# Side-chain swaps in an antibody against a MmcQ/YjbR protein

The target was a MmcQ/YjbR family DNA-binding protein from Vibrionaceae.

Target sequence: MCDEESRVIRNEYIDYLLAKPCCEDSFPFGPEAHVFKVFNKMFALIGYRNEQLSITLKAAPEDVTFLTEEFTSIERGYHMNKKHWITITPSSDITVSMIEAWIDDSYSLVTSKLTKLEKSQIKK

Starting antibody Fv: VH: QVQLQQSGPRLVRPSQTLSLTCAISGDSSSDNIQLYSWIRQSPSRGLEWLGRTTVFYKVSNDYAVSVKSRITVNPDTSRNQFTLQLNSVTPEDTALYYCARVRYDDEDDNFSVLAYWGQGTLVTVSS VL: QSALTQPASVSGSPGQSITISCTGTSSEFGNYKYVNWYQQHPDKAPKVLLYEVSKRPSGVSSRFSGSKSGNTASLTISGLQAEDQADYHCSSFTSSNKWVFGGGTKLTVL

In silico complex, binder last:
Amino acid sequence: MCDEESRVIRNEYIDYLLAKPCCEDSFPFGPEAHVFKVFNKMFALIGYRNEQLSITLKAAPEDVTFLTEEFTSIERGYHMNKKHWITITPSSDITVSMIEAWIDDSYSLVTSKLTKLEKSQIKK
Amino acid sequence: QVQLQQSGPRLVRPSQTLSLTCAISGDSSSDNIQLYSWIRQSPSRGLEWLGRTTVFYKVSNDYAVSVKSRITVNPDTSRNQFTLQLNSVTPEDTALYYCARVRYDDEDDNFSVLAYWGQGTLVTVSS
Amino acid sequence: QSALTQPASVSGSPGQSITISCTGTSSEFGNYKYVNWYQQHPDKAPKVLLYEVSKRPSGVSSRFSGSKSGNTASLTISGLQAEDQADYHCSSFTSSNKWVFGGGTKLTVL
């Protein structure tokens, strides 16, 4: 019964991610991990661990260090590069708008390294 | 650095199960996403991907349609190994079998390339 | 039965450039996100030569280059050398998360 509210919140994050320009989604690691890419570069992963929502995002190394020290619900990337990824288990001290901002930051970090042609396609 | 070592029998009788093991060594990033595949090669068919096991949140498997009803690929993380079982073999399953692993590069995030290959095991299915 | 078609053989003389094609046998090849190339010497496992159409791993000579147009990917070897004599395989990782391989091309250096 409680699973319905968790599914609704997950779907809102999925919708937020899919609204990013040129975002494509897939399940390259199986159904437990929903991957989001822009021009073949991963910027987000949504999954479940022990029925808890898990959101994995790319971040600059200094931000990875800062966020994992500031929030107990944020750890270095789960099965991802520990220098460049964080994994968030949403909790009462993390708001939806904070997660959306970190999604924006991940998307911006990844798109900043795209070619000029690729970047021009995102504008449209 | 990453090395894949194969073992298993080279001769299997028709209708029996082909079983192969791939041992992984030199992988200092064993906590990362693990995508392991079995591929076979024959003169008539070339390289043919058979299946993959993914070790991540949970173990997840994906198999080629041509063998889906007969194949099982399993990880053994406690031994840093993964296995192939192919049931009900026929002479058409005679091939050189490879295990292979995807290279994960945090700058490319490319899961499409099989960067590490085992040495190969020629398996003959014959009475 | 390969979804990707390669010529069975190709040949060239030392110093020449040669190109090996890899063509999708169905309309779905244009939807494949990746094309990879593997080099295989006799009695050896395949080894990555190119990935994502044109990217070279560290240690692979710049004589190897790749491109893709429509349903056809191409591997070009410039300045052909005797050690380039090998089998060459193209592959893709499809949107349905399956690997497909071409039939392979035997390169002979004359």

Every structure and change in binding described here was predicted by computer, and none was checked by experiment.

## The first and second heavy-chain loops

The first mutant combined H:Asn32Ser and H:Phe56Tyr (H: and L: mark the heavy and light chains, target residues have no prefix, and each chain is numbered sequentially). The asparagine had grazed His79, Met80 and Asn81, while the phenylalanine lay against Phe29, Ala33, Leu45 and His79. The calculation had no clear preference between mutant and start, so the start remained the working design. The serine's backbone hydrogen-bonded to His79, and the tyrosine traded Phe29 for Tyr78, suggesting room for either ring.

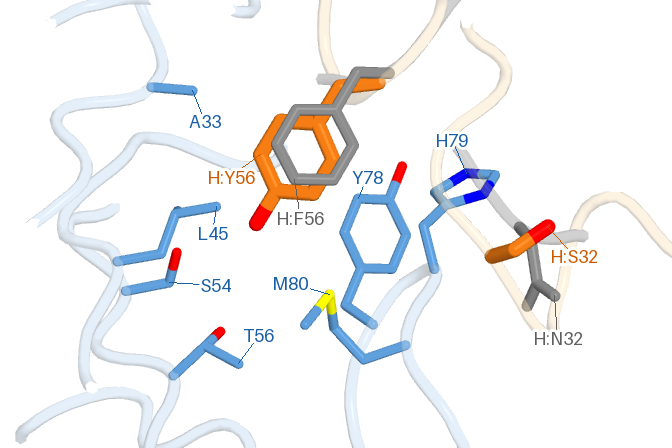
H:Phe56Tyr and H:Asn32Ser, with old side chains in gray, new ones in orange, and target residues including Ala33, Leu45, Tyr78 and His79 in blue. Dashes in these pictures mark polar contacts in a single prediction; the discussion ignores those that don't recur across predictions.

H:Asp31His came with H:Phe56Ser, which replaced that same ring. The aspartate had hydrogen-bonded to His79 and formed a salt bridge with Lys82. This pair was strongly disfavored by the calculation. The antibody could not be placed reliably, so blaming the lost charge or lost aromatic surface would be conjecture.

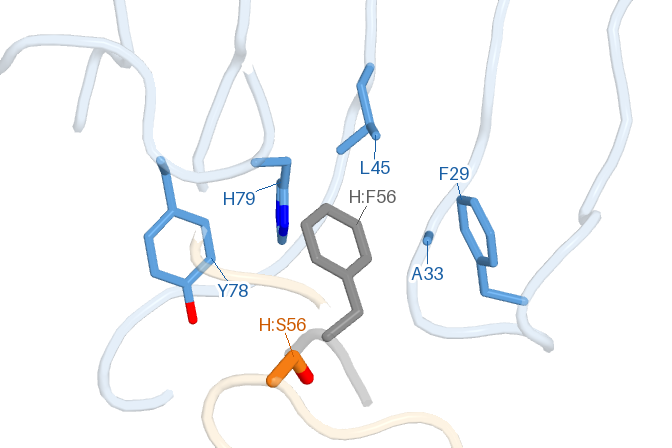
H:Phe56Ser with target Phe29, Ala33, Leu45, Tyr78 and His79.

Next, H:Asn32Arg replaced the loosely engaged asparagine, alongside H:Tyr57Phe. The tyrosine had rested against Glu32, Tyr78 and the strand residues Leu45, Gly47, Tyr48 and Arg49, with a hydrogen bond to Ser54. The mutant outperformed the start in silico and became the working design. Arginine settled against Met80 and Asn81, while phenylalanine gave up the hydrogen bond, kept the ring's other contacts and added Ala33. Better packing at either site could account for the gain.

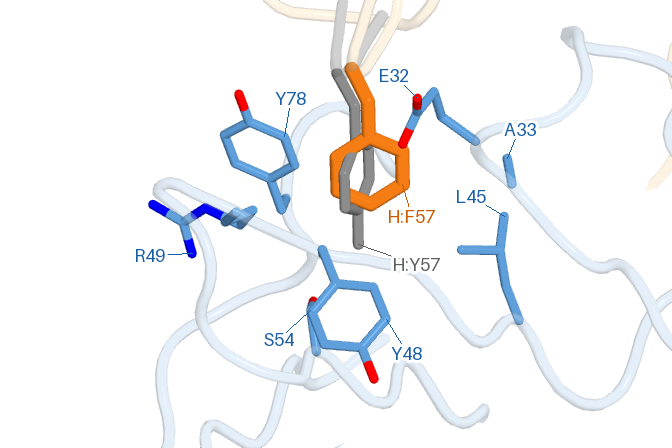
H:Tyr57Phe among target residues including Glu32, Ala33, Leu45, Ser54 and Tyr78.

H:Arg32Gly and H:Phe56Leu altered the new arginine beside Met80 and Asn81, and the ring that now touched Tyr78 as well as its original partners. Together they were expected to reduce affinity. Glycine only skimmed the target, and leucine held Phe29 and His79 but lost Ala33 and Leu45. The smaller residues probably left this surface underfilled.

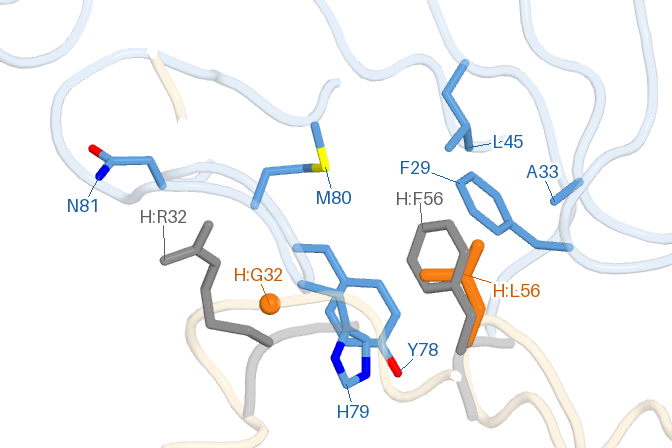
H:Phe56Leu and H:Arg32Gly near target Phe29, Ala33, Leu45 and Tyr78 through Asn81.

## The third heavy-chain loop and its neighbors

H:Arg32Gly was also paired with H:Asp109Gly, in CDR-H3, where the aspartate had leaned on Lys41. By the model, this mutant was less likely to bind than the working design. H:Gly32 just brushed His79, as H:Gly109 did Met42. Lost side-chain contact and greater loop flexibility may both have contributed.

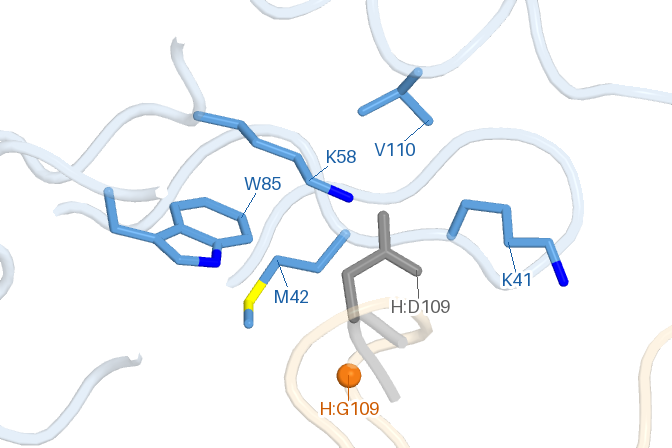
H:Asp109Gly beside target Lys41, Met42, Lys58 and Trp85.

Another mutant carried H:Asp31His and H:Asp109Trp, replacing the aspartates that met His79 and Lys82 in one case and Lys41 in the other. It was computed to be unfavorable. Tryptophan reached a hydrophobic patch of Phe29, Val35, Met42, Leu45 and Met80, but the antibody shifted and CDR-H1 loosened its hold on His79, Met80 and Asn81. The new packing apparently did not repay those losses.

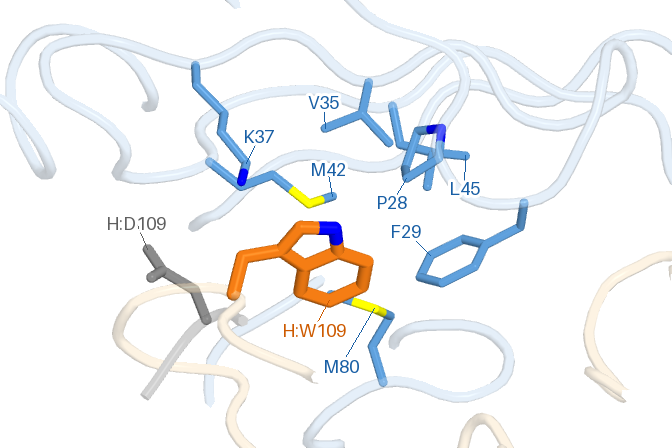
H:Asp109Trp, with the old binder laid onto the new pose, near target Phe29, Val35, Met42, Leu45 and Met80.

On its own, H:Asp109Glu lengthened the acidic side chain next to Lys41. Predicted affinity was essentially unchanged, and the swap was not kept. Glutamate added a salt bridge to target Lys58 and a backbone hydrogen bond with Met42, but H:Asp108 lost its salt bridge to Lys41. The polar gains and losses may have canceled.

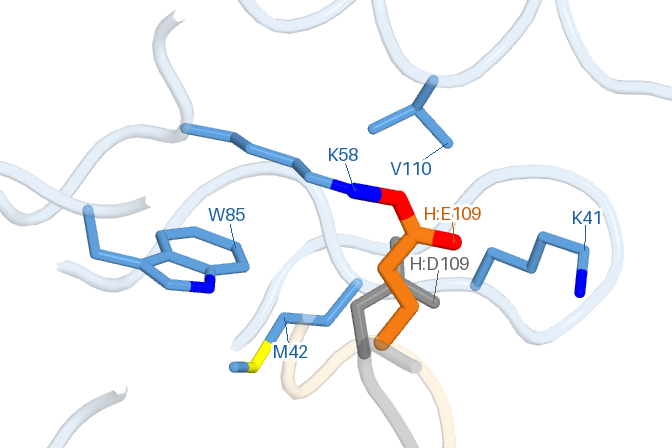
H:Asp109Glu with target Lys41, Met42, Lys58 and Trp85.

H:Phe111Tyr and L:Lys33Tyr changed both chains at once. The phenylalanine had touched Phe29, and the CDR-L1 lysine had formed a salt bridge with Glu118. The calculation favored the pair, and both entered the working design. H:Tyr111 nestled against Pro28, Phe29, Lys37 and Met42 and hydrogen-bonded to Lys37, while L:Tyr33 met Asn40. A hydroxyl-tipped ring plausibly suited a hydrophobic patch bordered by lysine, though either swap could have supplied the benefit.

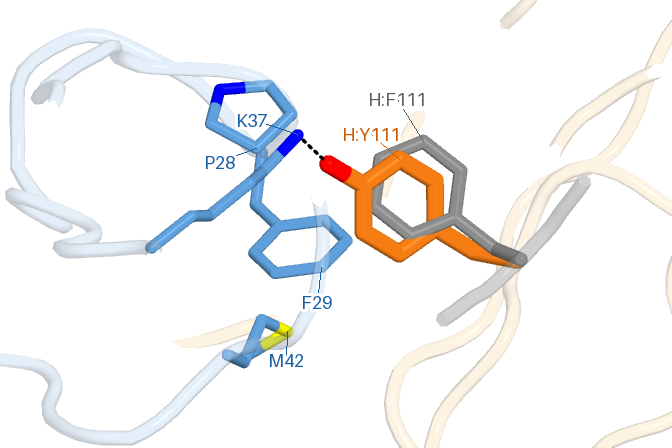
H:Phe111Tyr among target Pro28, Phe29, Lys37 and Met42.

H:Phe57Leu and L:Tyr33His then replaced the ring lying along the Leu45 strand and the tyrosine beside Asn40. This mutant underperformed the working design in silico. Leucine retained only Glu32 and Tyr78, and histidine found no lasting partner, suggesting that the smaller side chains lacked reach.

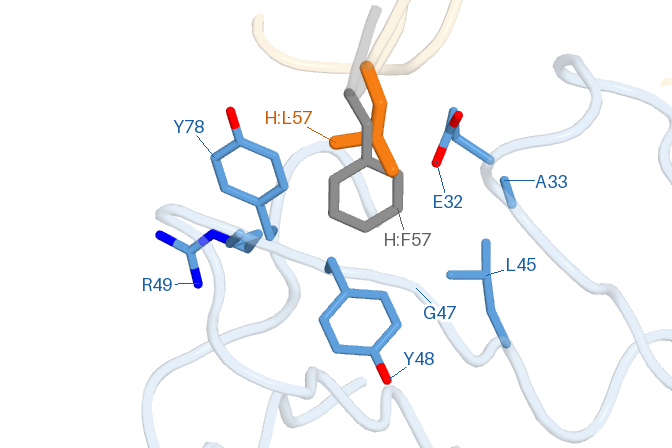
H:Phe57Leu near target Glu32, Leu45, Tyr48, Arg49 and Tyr78.

The single swap H:Tyr111Trp enlarged the ring that had hydrogen-bonded to Lys37. It was disfavored by the calculation. Tryptophan kept Phe29 and Met42 and gained Met80, but let go of Pro28 and Lys37. Tyrosine's shape and hydroxyl seemed to matter more than extra hydrophobic area.

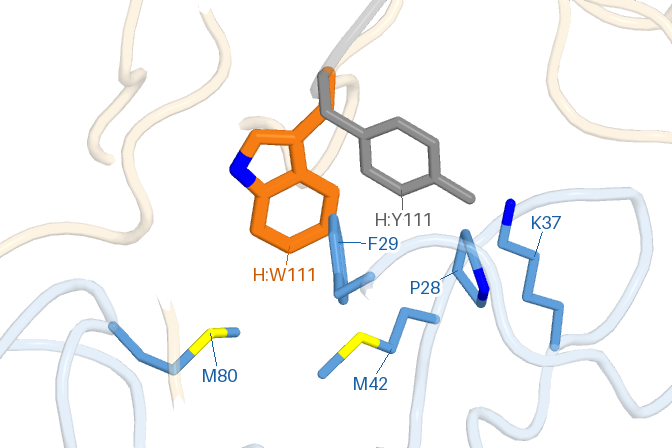
H:Tyr111Trp with target Pro28, Phe29, Lys37, Met42 and Met80.

H:Tyr111Trp appeared again with H:Arg32Trp, at the position resting on Met80 and Asn81. The combination was expected to reduce affinity sharply. H:Trp32 made only glancing contact, and H:Trp111 touched Lys37 without a hydrogen bond. Since the drop exceeded that for H:Tyr111Trp alone, a rigid indole was probably a poor substitute for the flexible arginine.

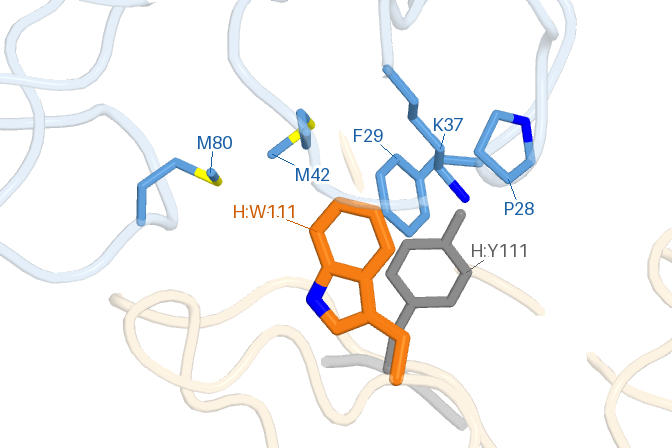
H:Tyr111Trp in the double mutant, beside target Pro28, Phe29, Lys37, Met42 and Met80.

H:Asp109Ile replaced an aspartate that, in the current working design, lay against Met80 and Trp85 and hydrogen-bonded to the latter. The swap was computed to be favorable and was carried forward. Isoleucine contacted Phe29, while nearby H:Glu107 gained a salt bridge to target Lys58 and a backbone hydrogen bond to Trp85. A compact hydrophobic residue may have suited Phe29 while letting the loop settle differently.

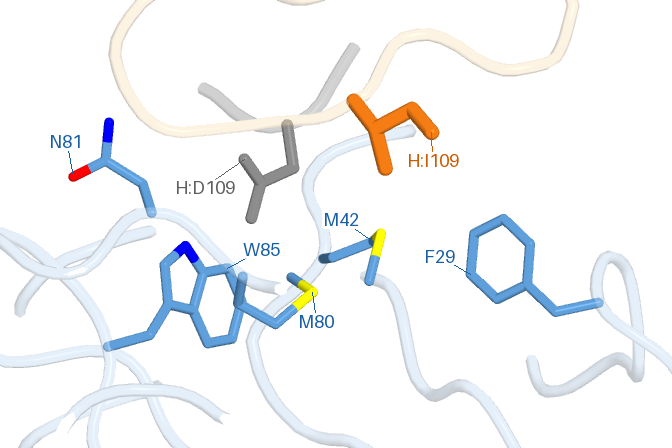
H:Asp109Ile near target Phe29, Met42, Met80, Asn81 and Trp85.

## Around target Phe29 and Glu32

H:Ile33Phe was tested with H:Lys58Tyr. The isoleucine had fitted among Phe29, His79 and Met80, with a backbone hydrogen bond to His79, and the lysine had touched Glu32. The model judged this mutant less likely to bind. Phenylalanine preserved the backbone bond but packed only against Phe29, while tyrosine still met Glu32. Neighboring contacts also slipped, possibly because of the added bulk.

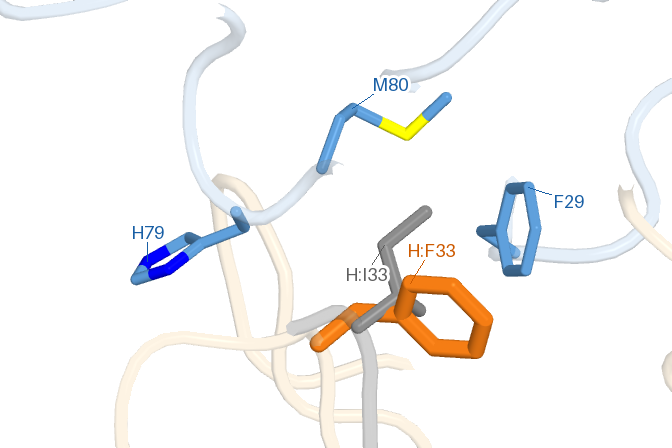
H:Ile33Phe with target Phe29, His79 and Met80.

H:Phe57Met and H:Asp106Tyr changed the ring along the Leu45 strand and a CDR-H3 residue whose backbone hydrogen-bonded to Asn81. In silico, the mutant underperformed by a wide margin. No dependable arrangement of the complex emerged, so contacts could not explain the result.

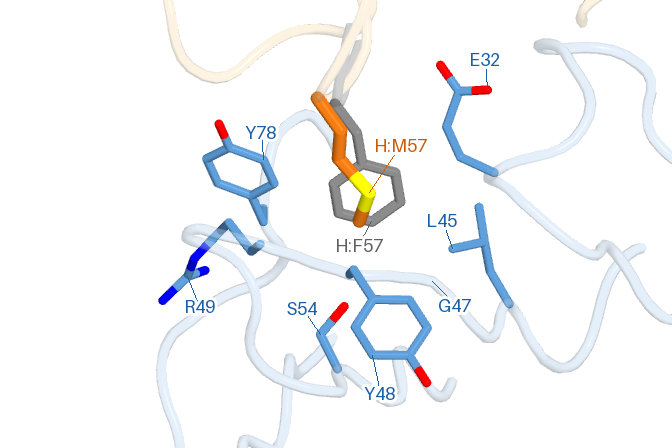
H:Phe57Met near target Glu32, Leu45, Tyr48, Arg49, Ser54 and Tyr78.

H:Phe57Trp enlarged that same ring, while H:Ile109Leu reshaped a side chain touching Phe29. The calculation strongly disfavored the pair. Leucine still reached Phe29, and tryptophan hydrogen-bonded to the Tyr48 backbone but lost Ala33, Leu45, Gly47 and Ser54. The indole may have been too large to sit where phenylalanine had, although the leucine could share the blame.

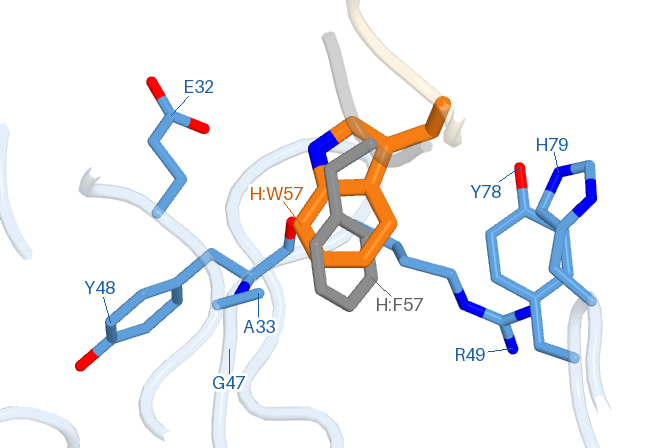
H:Phe57Trp among target Glu32, Ala33, Gly47, Tyr48, Arg49 and Tyr78.

## The whole interface

The best design overall carried H:Asn32Arg, H:Tyr57Phe, H:Asp109Ile, H:Phe111Tyr and L:Lys33Tyr. By the model, it was far more likely to bind than the start, and its interface was predicted with confidence.

Final sequence: VH: QVQLQQSGPRLVRPSQTLSLTCAISGDSSSDRIQLYSWIRQSPSRGLEWLGRTTVFFKVSNDYAVSVKSRITVNPDTSRNQFTLQLNSVTPEDTALYYCARVRYDDEDINYSVLAYWGQGTLVTVSS VL: QSALTQPASVSGSPGQSITISCTGTSSEFGNYYYVNWYQQHPDKAPKVLLYEVSKRPSGVSSRFSGSKSGNTASLTISGLQAEDQADYHCSSFTSSNKWVFGGGTKLTVL

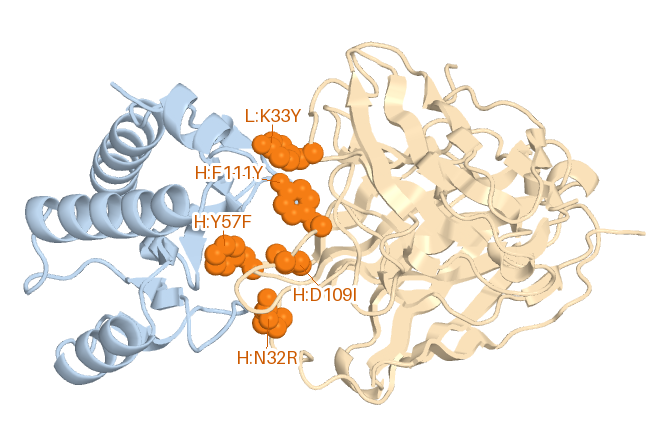
The final complex, with the target in pale blue, the antibody in pale orange and the side chains that differ from the start as orange spheres.

The predictions favored surrounding target Phe29 with close-fitting, largely hydrophobic side chains, including H:Ile33, H:Leu35, H:Phe56, H:Ile109 and H:Tyr111. Single swaps gave the clearest evidence: isoleucine over aspartate at H:109, and tyrosine, which hydrogen-bonded to Lys37, over tryptophan at H:111. Paired swaps pointed more tentatively to six-membered aromatic rings at H:56 and H:57, arginine at H:32 against Met80 and Asn81, and tyrosine at L:33 beside Asn40. Around this core, the favored design kept backbone hydrogen bonds to His79 and Asn81 and offered the acidic H:Glu107, H:Asp108 and L:Glu52 to target lysines.

The calculations argued against glycine at H:32, nonaromatic replacements at H:56 or H:57, and tryptophan at H:32, H:57, H:109 or H:111, though most of these were tested alongside another swap. Against this target, they favored side chains that fit the available space and preserved their neighbors' contacts.